# Nanobody variants against a DUF4387 domain-containing protein

The target, a DUF4387 domain-containing protein: MRLEDLCAVCRSKNAGPFLITLDMIFKDPAAYGVVAAGRLITRELVADRYRIPPDDVVAIEYIDGLNAVKASYKRRVPAGSPGDPDCYGMNQEAPLLDISFPAELFNR

The starting nanobody, numbered sequentially along its chain: DVQLQESGGGLVQAGGSLRLSCAASGSIFSFIIMGWWRQAPGKEREFVARITSSGSIYLADSVKGRFTISIDSAENTLALQMNRLKPEDTAVYYCFAYSSEFYWGQGTQVTVSS

Predicted starting complex, target first:
Amino acid sequence: MRLEDLCAVCRSKNAGPFLITLDMIFKDPAAYGVVAAGRLITRELVADRYRIPPDDVVAIEYIDGLNAVKASYKRRVPAGSPGDPDCYGMNQEAPLLDISFPAELFNR
Amino acid sequence: DVQLQESGGGLVQAGGSLRLSCAASGSIFSFIIMGWWRQAPGKEREFVARITSSGSIYLADSVKGRFTISIDSAENTLALQMNRLKPEDTAVYYCFAYSSEFYWGQGTQVTVSS
């Protein structure tokens, strides 16, 4: 089960000039419940997907009332600086979308 | 191909202890997430515990204070120490690991008699 197929919304945005926030809003509360029960989206997983140190992933938040996971990580290039290919921090979600969870976790 | 093999299951009386081990093909330190899920007859798989490559541990509420997850570097295994076992802990225990993909072991049976 790919994260892209589990999420209604998966998007990135700036959180100030030095951070990007990834919002993962799940289509199905039951699918969110499985991922949240194991805390399967971790700092180390996000860091691996984005090829950054785990310490640069500053927060992972599970928001049960919204069926959402929010991840925040340090930008490599500050927003709006000369080397910034995406000054608004949009379109950074692609590395997350390819994460696949075993189908056994959701239904056999 | 990653292969995971559980061991250490068995029959134990309530209040007893068991230690499960999960051996991996290759280095255990190559995994970003490792842990345990369990499945009782007629039920869906239930999360038990996981540990990350940086040592972050998360345990299900039902096993907090009774179960301990660790990596045994000398044995190159993931371990689950299960203390004060209850009949409700009866299940097949599956090792799982993540390195680019998620992998499952074949499972080991734990039976806790009253």

Every structure and binding outcome described here was predicted by computer, not measured.

## 1. Ser54→Leu, Tyr58→Ser, Tyr98→Asp

Swapping Ser54→Leu and Tyr58→Ser in CDR2 and Tyr98→Asp in CDR3 gave a far poorer predicted binder than the starting design. The variant could not be placed reliably on the target. Ser54 had hydrogen-bonded to target Glu44, which a leucine side chain cannot do. Tyr58 had covered target Gly38 and Arg39, and Tyr98 had rested on target Leu45, probably a poor partner for a charged aspartate.

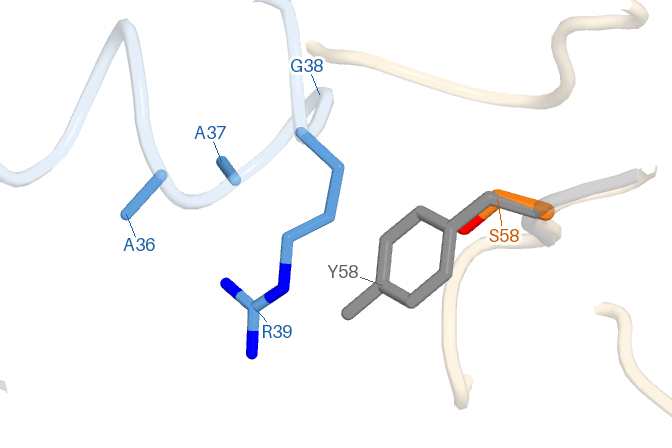
Tyr58→Ser, overlaid on the starting pose, with the old side chain gray, the new one orange and target Ala36 to Arg39 blue. The close-ups each come from a single predicted structure, whose polar contacts are dashed; the description keeps to bonds found in a majority of the models.

## 2. Ile33→Ala, Ser54→Ile, Tyr58→Phe

With Ile33→Ala in CDR1 alongside Ser54→Ile and Tyr58→Phe, the nanobody was far inferior to the start by the score. No dependable complex emerged. Phenylalanine kept the ring at position 58, but alanine shortened a side chain that had touched target Leu45, and isoleucine lacked the hydroxyl that had bonded to target Glu44.

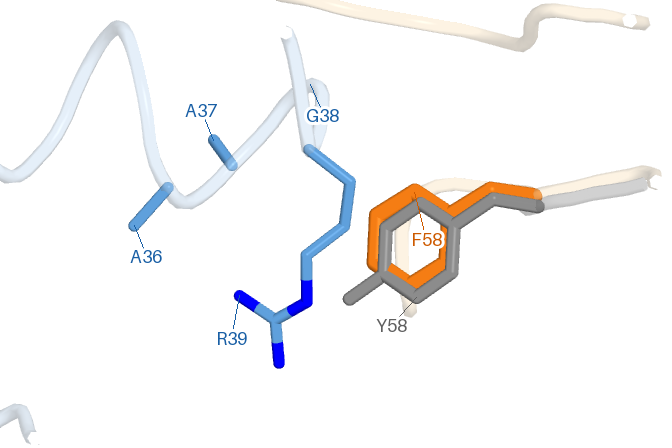
Tyr58→Phe beside target Ala37, Gly38 and Arg39.

## 3. Ile32→Leu, Ile33→Ala, Tyr98→Phe

The swaps Ile32→Leu, Ile33→Ala and Tyr98→Phe made a much poorer predicted binder than the start, with an uncertain binding position. Ile32 had lain against target Glu44 and Asp48, while Ile33 and Tyr98 shared target Leu45. Reshaping all three at once may have spoiled the fit against this helix.

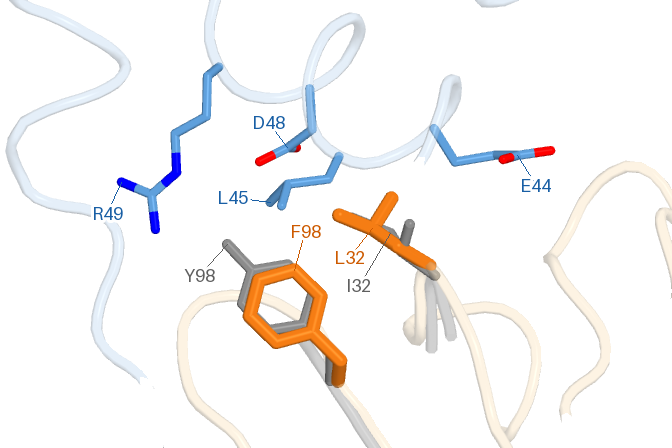
Ile32→Leu and Tyr98→Phe with target Glu44, Leu45, Asp48 and Arg49.

## 4. Arg50→Asp, Thr52→His, Ser53→Tyr

The CDR2 variant carrying Arg50→Asp, Thr52→His and Ser53→Tyr was greatly inferior to the start by the score. Its contacts could not be assigned with confidence. Arg50 had hydrogen-bonded to the backbone of target Arg39, and Thr52 had sat against target Thr42 while bonding to Glu44. Aspartate lacks arginine's reach and donor groups, and the new rings may have crowded the loop.

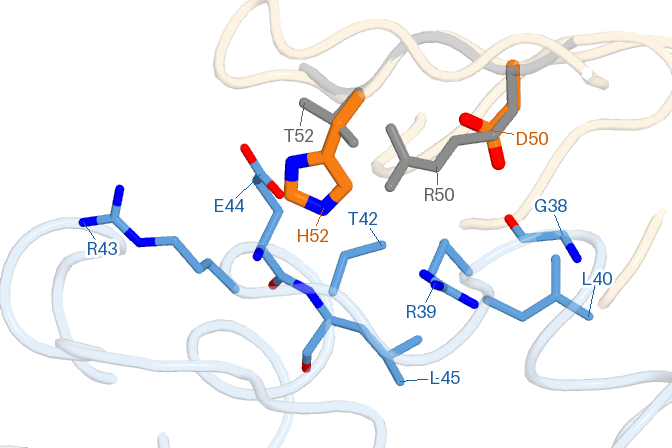
Thr52→His and Arg50→Asp, overlaid on the starting pose, near target Arg39, Thr42 and Glu44.

## 5. Tyr58→Trp, Ser100→Arg, Phe102→Trp

Together, Tyr58→Trp and the CDR3 swaps Ser100→Arg and Phe102→Trp produced a better predicted binder than the start, and all three were carried forward.

Trp58 still covered target Gly38 and Arg39 and added a hydrogen bond to the backbone of Ala37. Likewise, Trp102 stayed on target Phe101 and Pro102 and bonded to the backbone of target Ser100. Tryptophan offers both a broad face and an NH donor, which plausibly suited these sites, though no swap was tested alone. Arg100 found no lasting partner. Elsewhere, the binder's framework Glu44 met target Arg108, and Ile33 lost its packing against target Leu45.

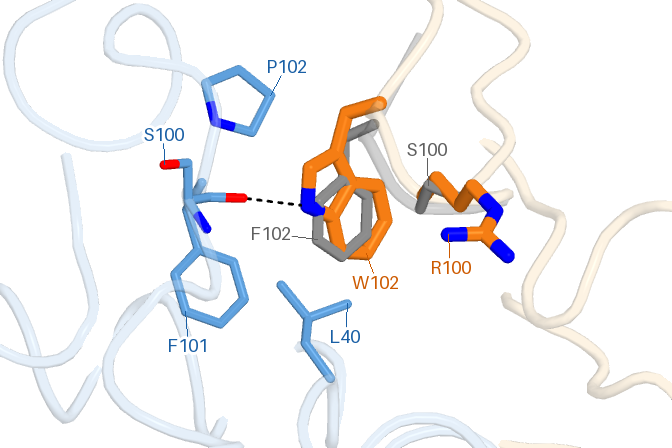
Phe102→Trp and Ser100→Arg with target Leu40, Ser100, Phe101 and Pro102.

## 6. Thr52→Asp, Ser53→Arg, Ser54→Tyr

Against the best design so far, the variant with Thr52→Asp, Ser53→Arg and Ser54→Tyr was far inferior by the score. It had no trustworthy placement. The hydroxyls of Thr52 and Ser54 had bonded to target Glu44, and an aspartate in that spot would probably repel the glutamate instead.

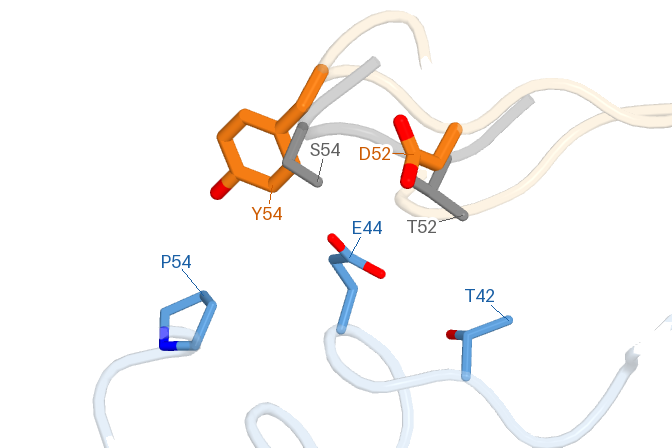
Thr52→Asp and Ser54→Tyr near target Thr42, Glu44 and Pro54.

## 7. Thr52→Ser, Ser53→Gly, Ser56→Lys

Introducing Thr52→Ser, Ser53→Gly and Ser56→Lys left a much poorer predicted binder, with no well-defined complex. The earlier contacts did not readily explain this: serine kept a hydroxyl at position 52, and Ser53 and Ser56 had only grazed target Glu44. Losing threonine's methyl group and adding a glycine may have loosened CDR2.

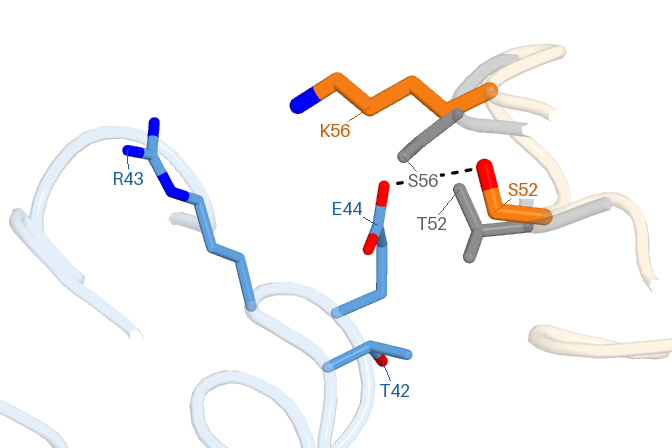
Thr52→Ser and Ser56→Lys beside target Thr42, Arg43 and Glu44.

## 8. Tyr98→Met

The single swap Tyr98→Met was superior by the score and was kept. Methionine lay against target Leu45, as tyrosine had. Binder Ile32 now reached that leucine too, while Phe96 lost its contact with target Leu40. A flexible, nonpolar chain may have fitted around the leucine more easily than a rigid ring.

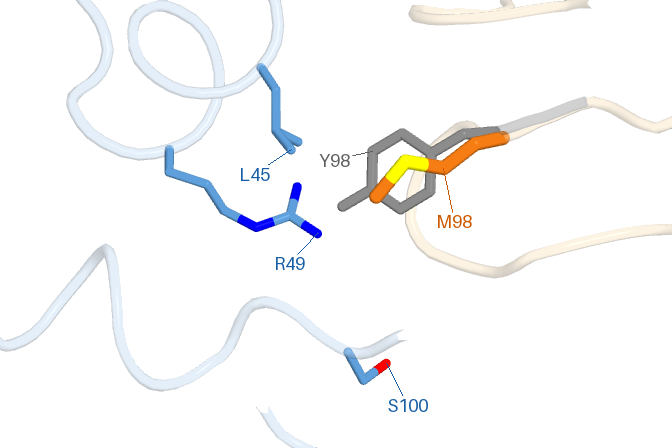
Tyr98→Met with target Leu45, Arg49 and Ser100.

## 9. Ile32→Val, Ile33→Met, Ser56→Asp

Combining Ile32→Val, Ile33→Met and Ser56→Asp yielded a better predicted binder, which became the best design so far.

The smaller Val32 retained the contacts with target Glu44, Leu45 and Asp48. Met33 settled against target Leu40, which isoleucine had scarcely reached, and framework Trp37 joined it there. Asp56, like serine, only brushed target Glu44. The backbones of binder Ser99 and Arg100 gained hydrogen bonds to target Arg49, although Trp102 lost its bond to target Ser100. Fuller burial of target Leu40 may have helped, but the swaps' contributions could not be separated.

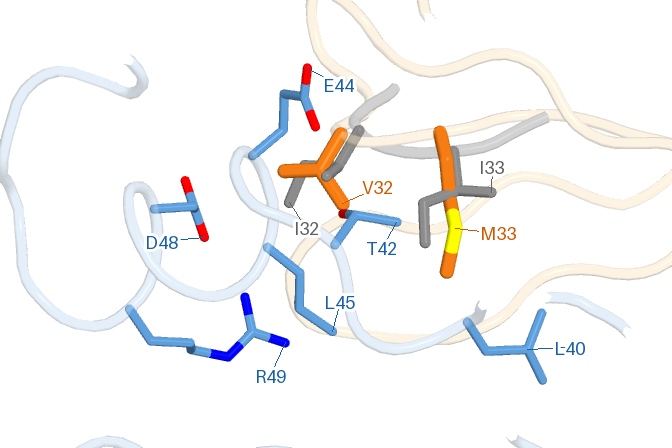
Ile32→Val and Ile33→Met among target Leu40, Glu44, Leu45 and Asp48.

## 10. Trp102→Asp

On its own, Trp102→Asp was inferior by the score to the best design so far. Tryptophan had spanned target Phe101, Pro102 and Leu105, whereas aspartate reached only the proline. Binder Phe96 also met that proline, but Met33 left target Leu40 and Arg100 lost its bond to target Arg49. This hydrophobic patch appeared to prefer a large ring to a small charged group.

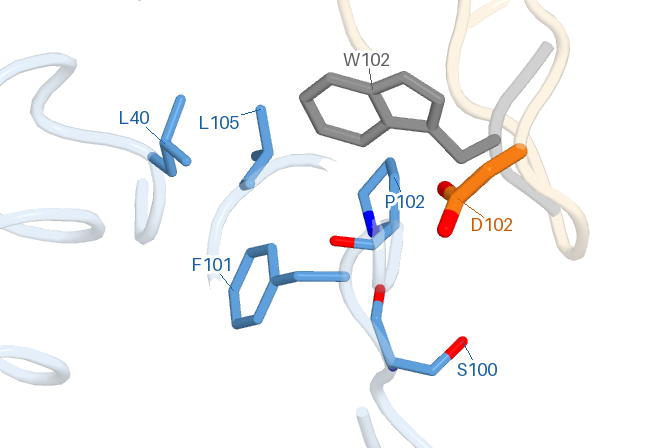
Trp102→Asp facing target Phe101, Pro102 and Leu105.

## 11. Val32→Pro

The Val32→Pro variant was about level by the score, so valine stayed. Proline touched the same target residues, Glu44, Leu45 and Asp48, suggesting that either compact side chain could serve. New contacts, including Phe47 with target Leu40 and Met98 with target Ile99, may have offset the loss of CDR3's backbone bonds to target Arg49.

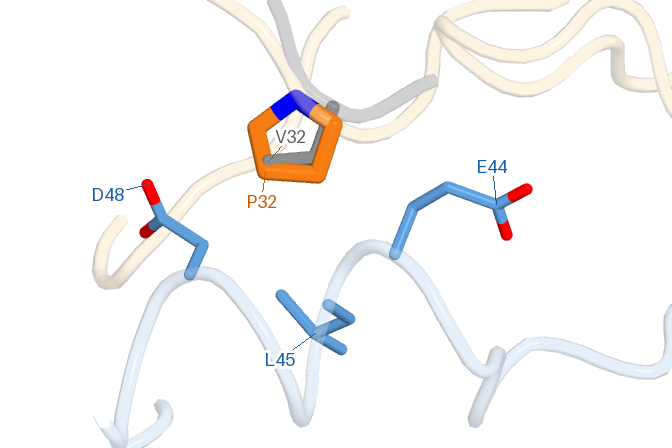
Val32→Pro against target Glu44, Leu45 and Asp48.

## 12. Trp58→Leu, Arg100→Lys, Trp102→Gln

After Trp58→Leu, Arg100→Lys and Trp102→Gln, the nanobody was a far poorer predicted binder. Leu58 stayed on target Gly38 and Arg39 without the bond to Ala37. Gln102 bonded to the backbone of target Ser100 but no longer reached Leu105. Lys100 formed a salt bridge with target Asp98 while lying close to the target's positively charged Arg49. The new polar contacts apparently could not make up for the lost aromatic surface.

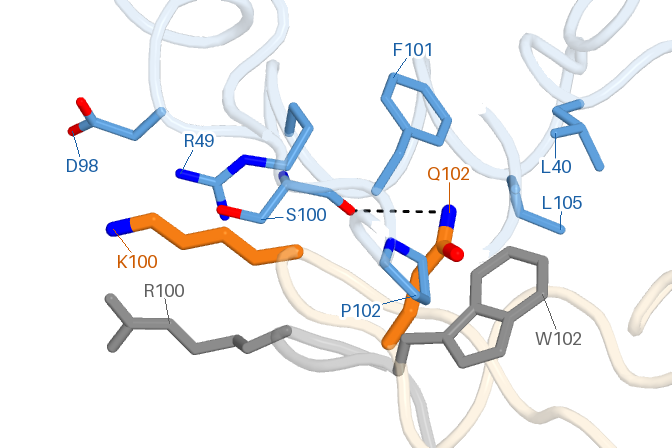
Trp102→Gln and Arg100→Lys with target Arg49, Asp98, Phe101, Pro102 and Leu105.

## 13. Arg50→Tyr, Trp58→Met, Arg100→Tyr

The set Arg50→Tyr, Trp58→Met and Arg100→Tyr proved far inferior by the score, and the modelled arrangement was unreliable. Arg50 and Trp58 had hydrogen-bonded along the target backbone from Ala37 to Arg39, so replacing both may have released that stretch. Arg100 had bonded through its own backbone, making its side chain a less obvious cause.

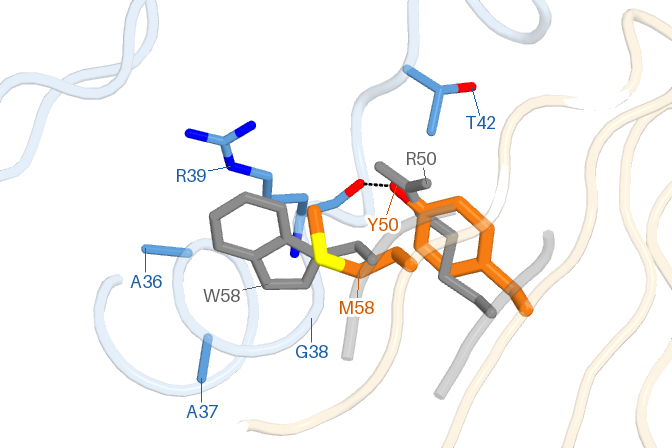
Arg50→Tyr and Trp58→Met near target Ala37, Gly38, Arg39 and Thr42.

## 14. Val32→Leu, Trp58→Arg, Arg100→Ser

A variant bearing Val32→Leu, Trp58→Arg and Arg100→Ser was a much poorer predicted binder than the best design so far. Arg58 preserved the hydrogen bond to target Ala37 but brought a positive charge near target Arg39, a possible source of repulsion. Leu32 lost contact with target Glu44, binder Ser100 hardly met target Arg49, and framework Trp104 came away from target Glu104.

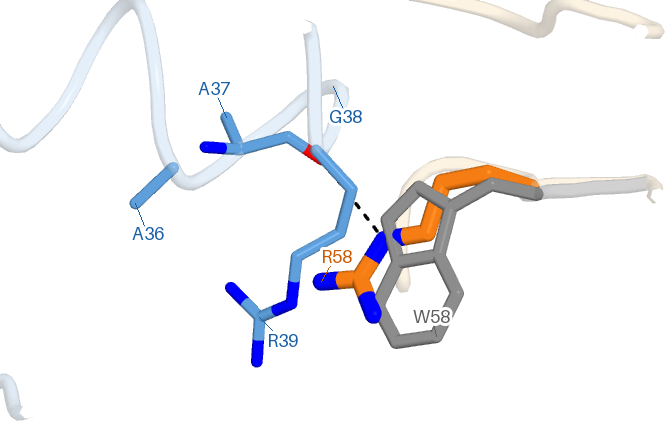
Trp58→Arg alongside target Ala37, Gly38 and Arg39.

## 15. Ser53→Lys, Trp58→Asp, Trp102→Ser

By the score, Ser53→Lys, Trp58→Asp and Trp102→Ser made a greatly inferior variant. Lys53 merely skimmed target Glu44 and Asp48. Asp58 scarcely reached target Arg39, and Arg50 lost its hydrogen bonds to the target backbone. Ser102 touched target Pro102 and bonded to the backbone of target Ser100, but gave up Phe101 and Leu105. The short polar side chains probably left both tryptophan sites underfilled.

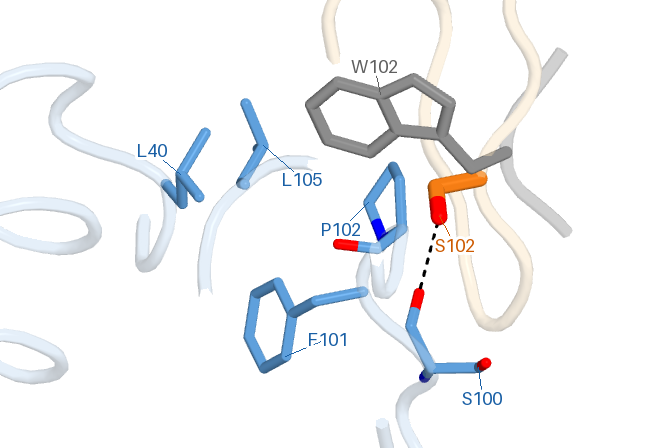
Trp102→Ser with target Ser100, Phe101, Pro102 and Leu105.

## 16. Val32→Pro, Arg50→Tyr, Ser53→Val

Applying Val32→Pro, Arg50→Tyr and Ser53→Val resulted in a far poorer predicted binder. Proline alone had been about neutral, which pointed to the CDR2 swaps or to the combination. Tyr50 kept a bond to the backbone of target Arg39 but not to Gly38, and Val53 pressed against target Glu44. Binder Asp56 paired with target Arg43, though it also approached the like charge of target Glu44.

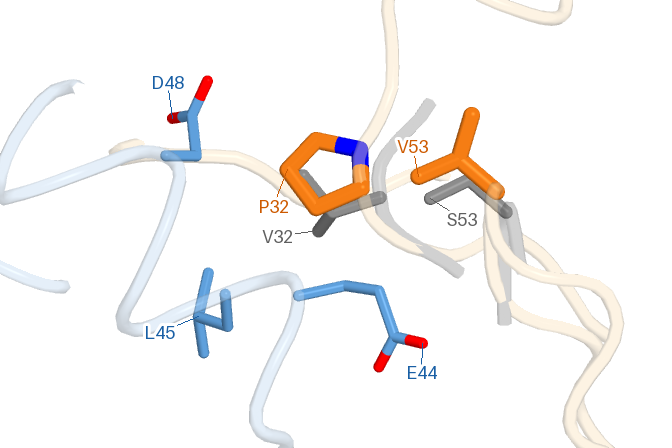
Val32→Pro and Ser53→Val beside target Glu44, Leu45 and Asp48.

## 17. Met33→Ile, Arg50→Ala, Ser54→Asp

With Met33→Ile, Arg50→Ala and Ser54→Asp, the design was far inferior by the score, and no convincing complex was predicted. Isoleucine at position 33 had earlier made little contact with target Leu40, and alanine could not supply Arg50's hydrogen bonds. Asp54 would probably have set a negative charge against target Glu44.

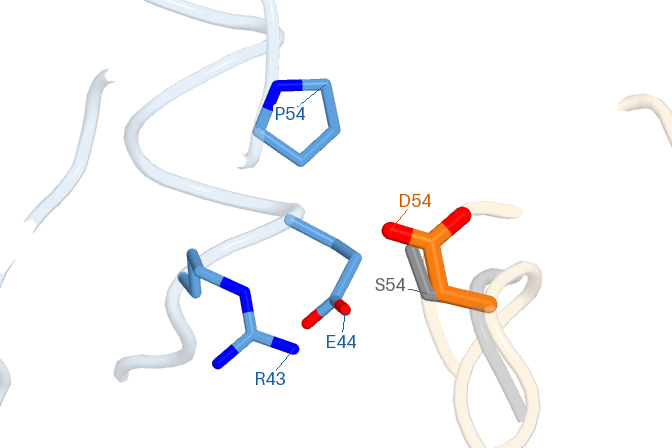
Ser54→Asp near target Arg43, Glu44 and Pro54.

## The best design and what the target favors

Variant 9 was the best overall and a far better predicted binder than the start, with a confidently modelled interface. It carried Ile32→Val, Ile33→Met, Ser56→Asp, Tyr58→Trp, Tyr98→Met, Ser100→Arg and Phe102→Trp.

Its sequence: DVQLQESGGGLVQAGGSLRLSCAASGSIFSFVMMGWWRQAPGKEREFVARITSSGDIWLADSVKGRFTISIDSAENTLALQMNRLKPEDTAVYYCFAMSREWYWGQGTQVTVSS

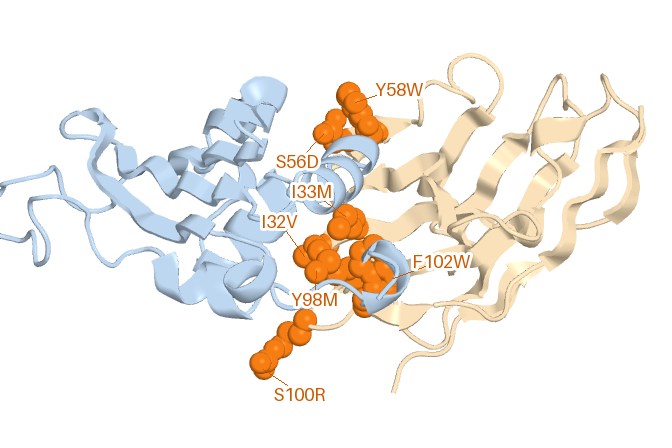
The whole final complex, with the target pale blue, the binder pale orange and side chains that differ from the start as orange spheres.

The predictions favor nonpolar cover for the target's hydrophobic residues: binder Met98 on Leu45 and Phe101, and a large aromatic at binder position 102 on Phe101, Pro102 and Leu105. Single swaps supported both choices. In CDR1, they favor a compact valine or proline at 32 against the target helix and, less certainly, methionine at 33 reaching target Leu40. Framework Trp37, Phe47 and Trp104 extended this surface but were never varied.

In CDR2, they favor hydrogen-bond donors: Arg50 and Trp58 for the target backbone from Ala37 to Arg39, and the small hydroxyl-bearing Thr52 and Ser54 for target Glu44. Every variant that altered position 50, 52, 53 or 54 was a far poorer predicted binder, although each carried several swaps. With the same caution, the predictions argue against acidic or bulky residues at 52 and 54, a charge at 58 or 98, and small polar replacements for the tryptophans at 58 and 102.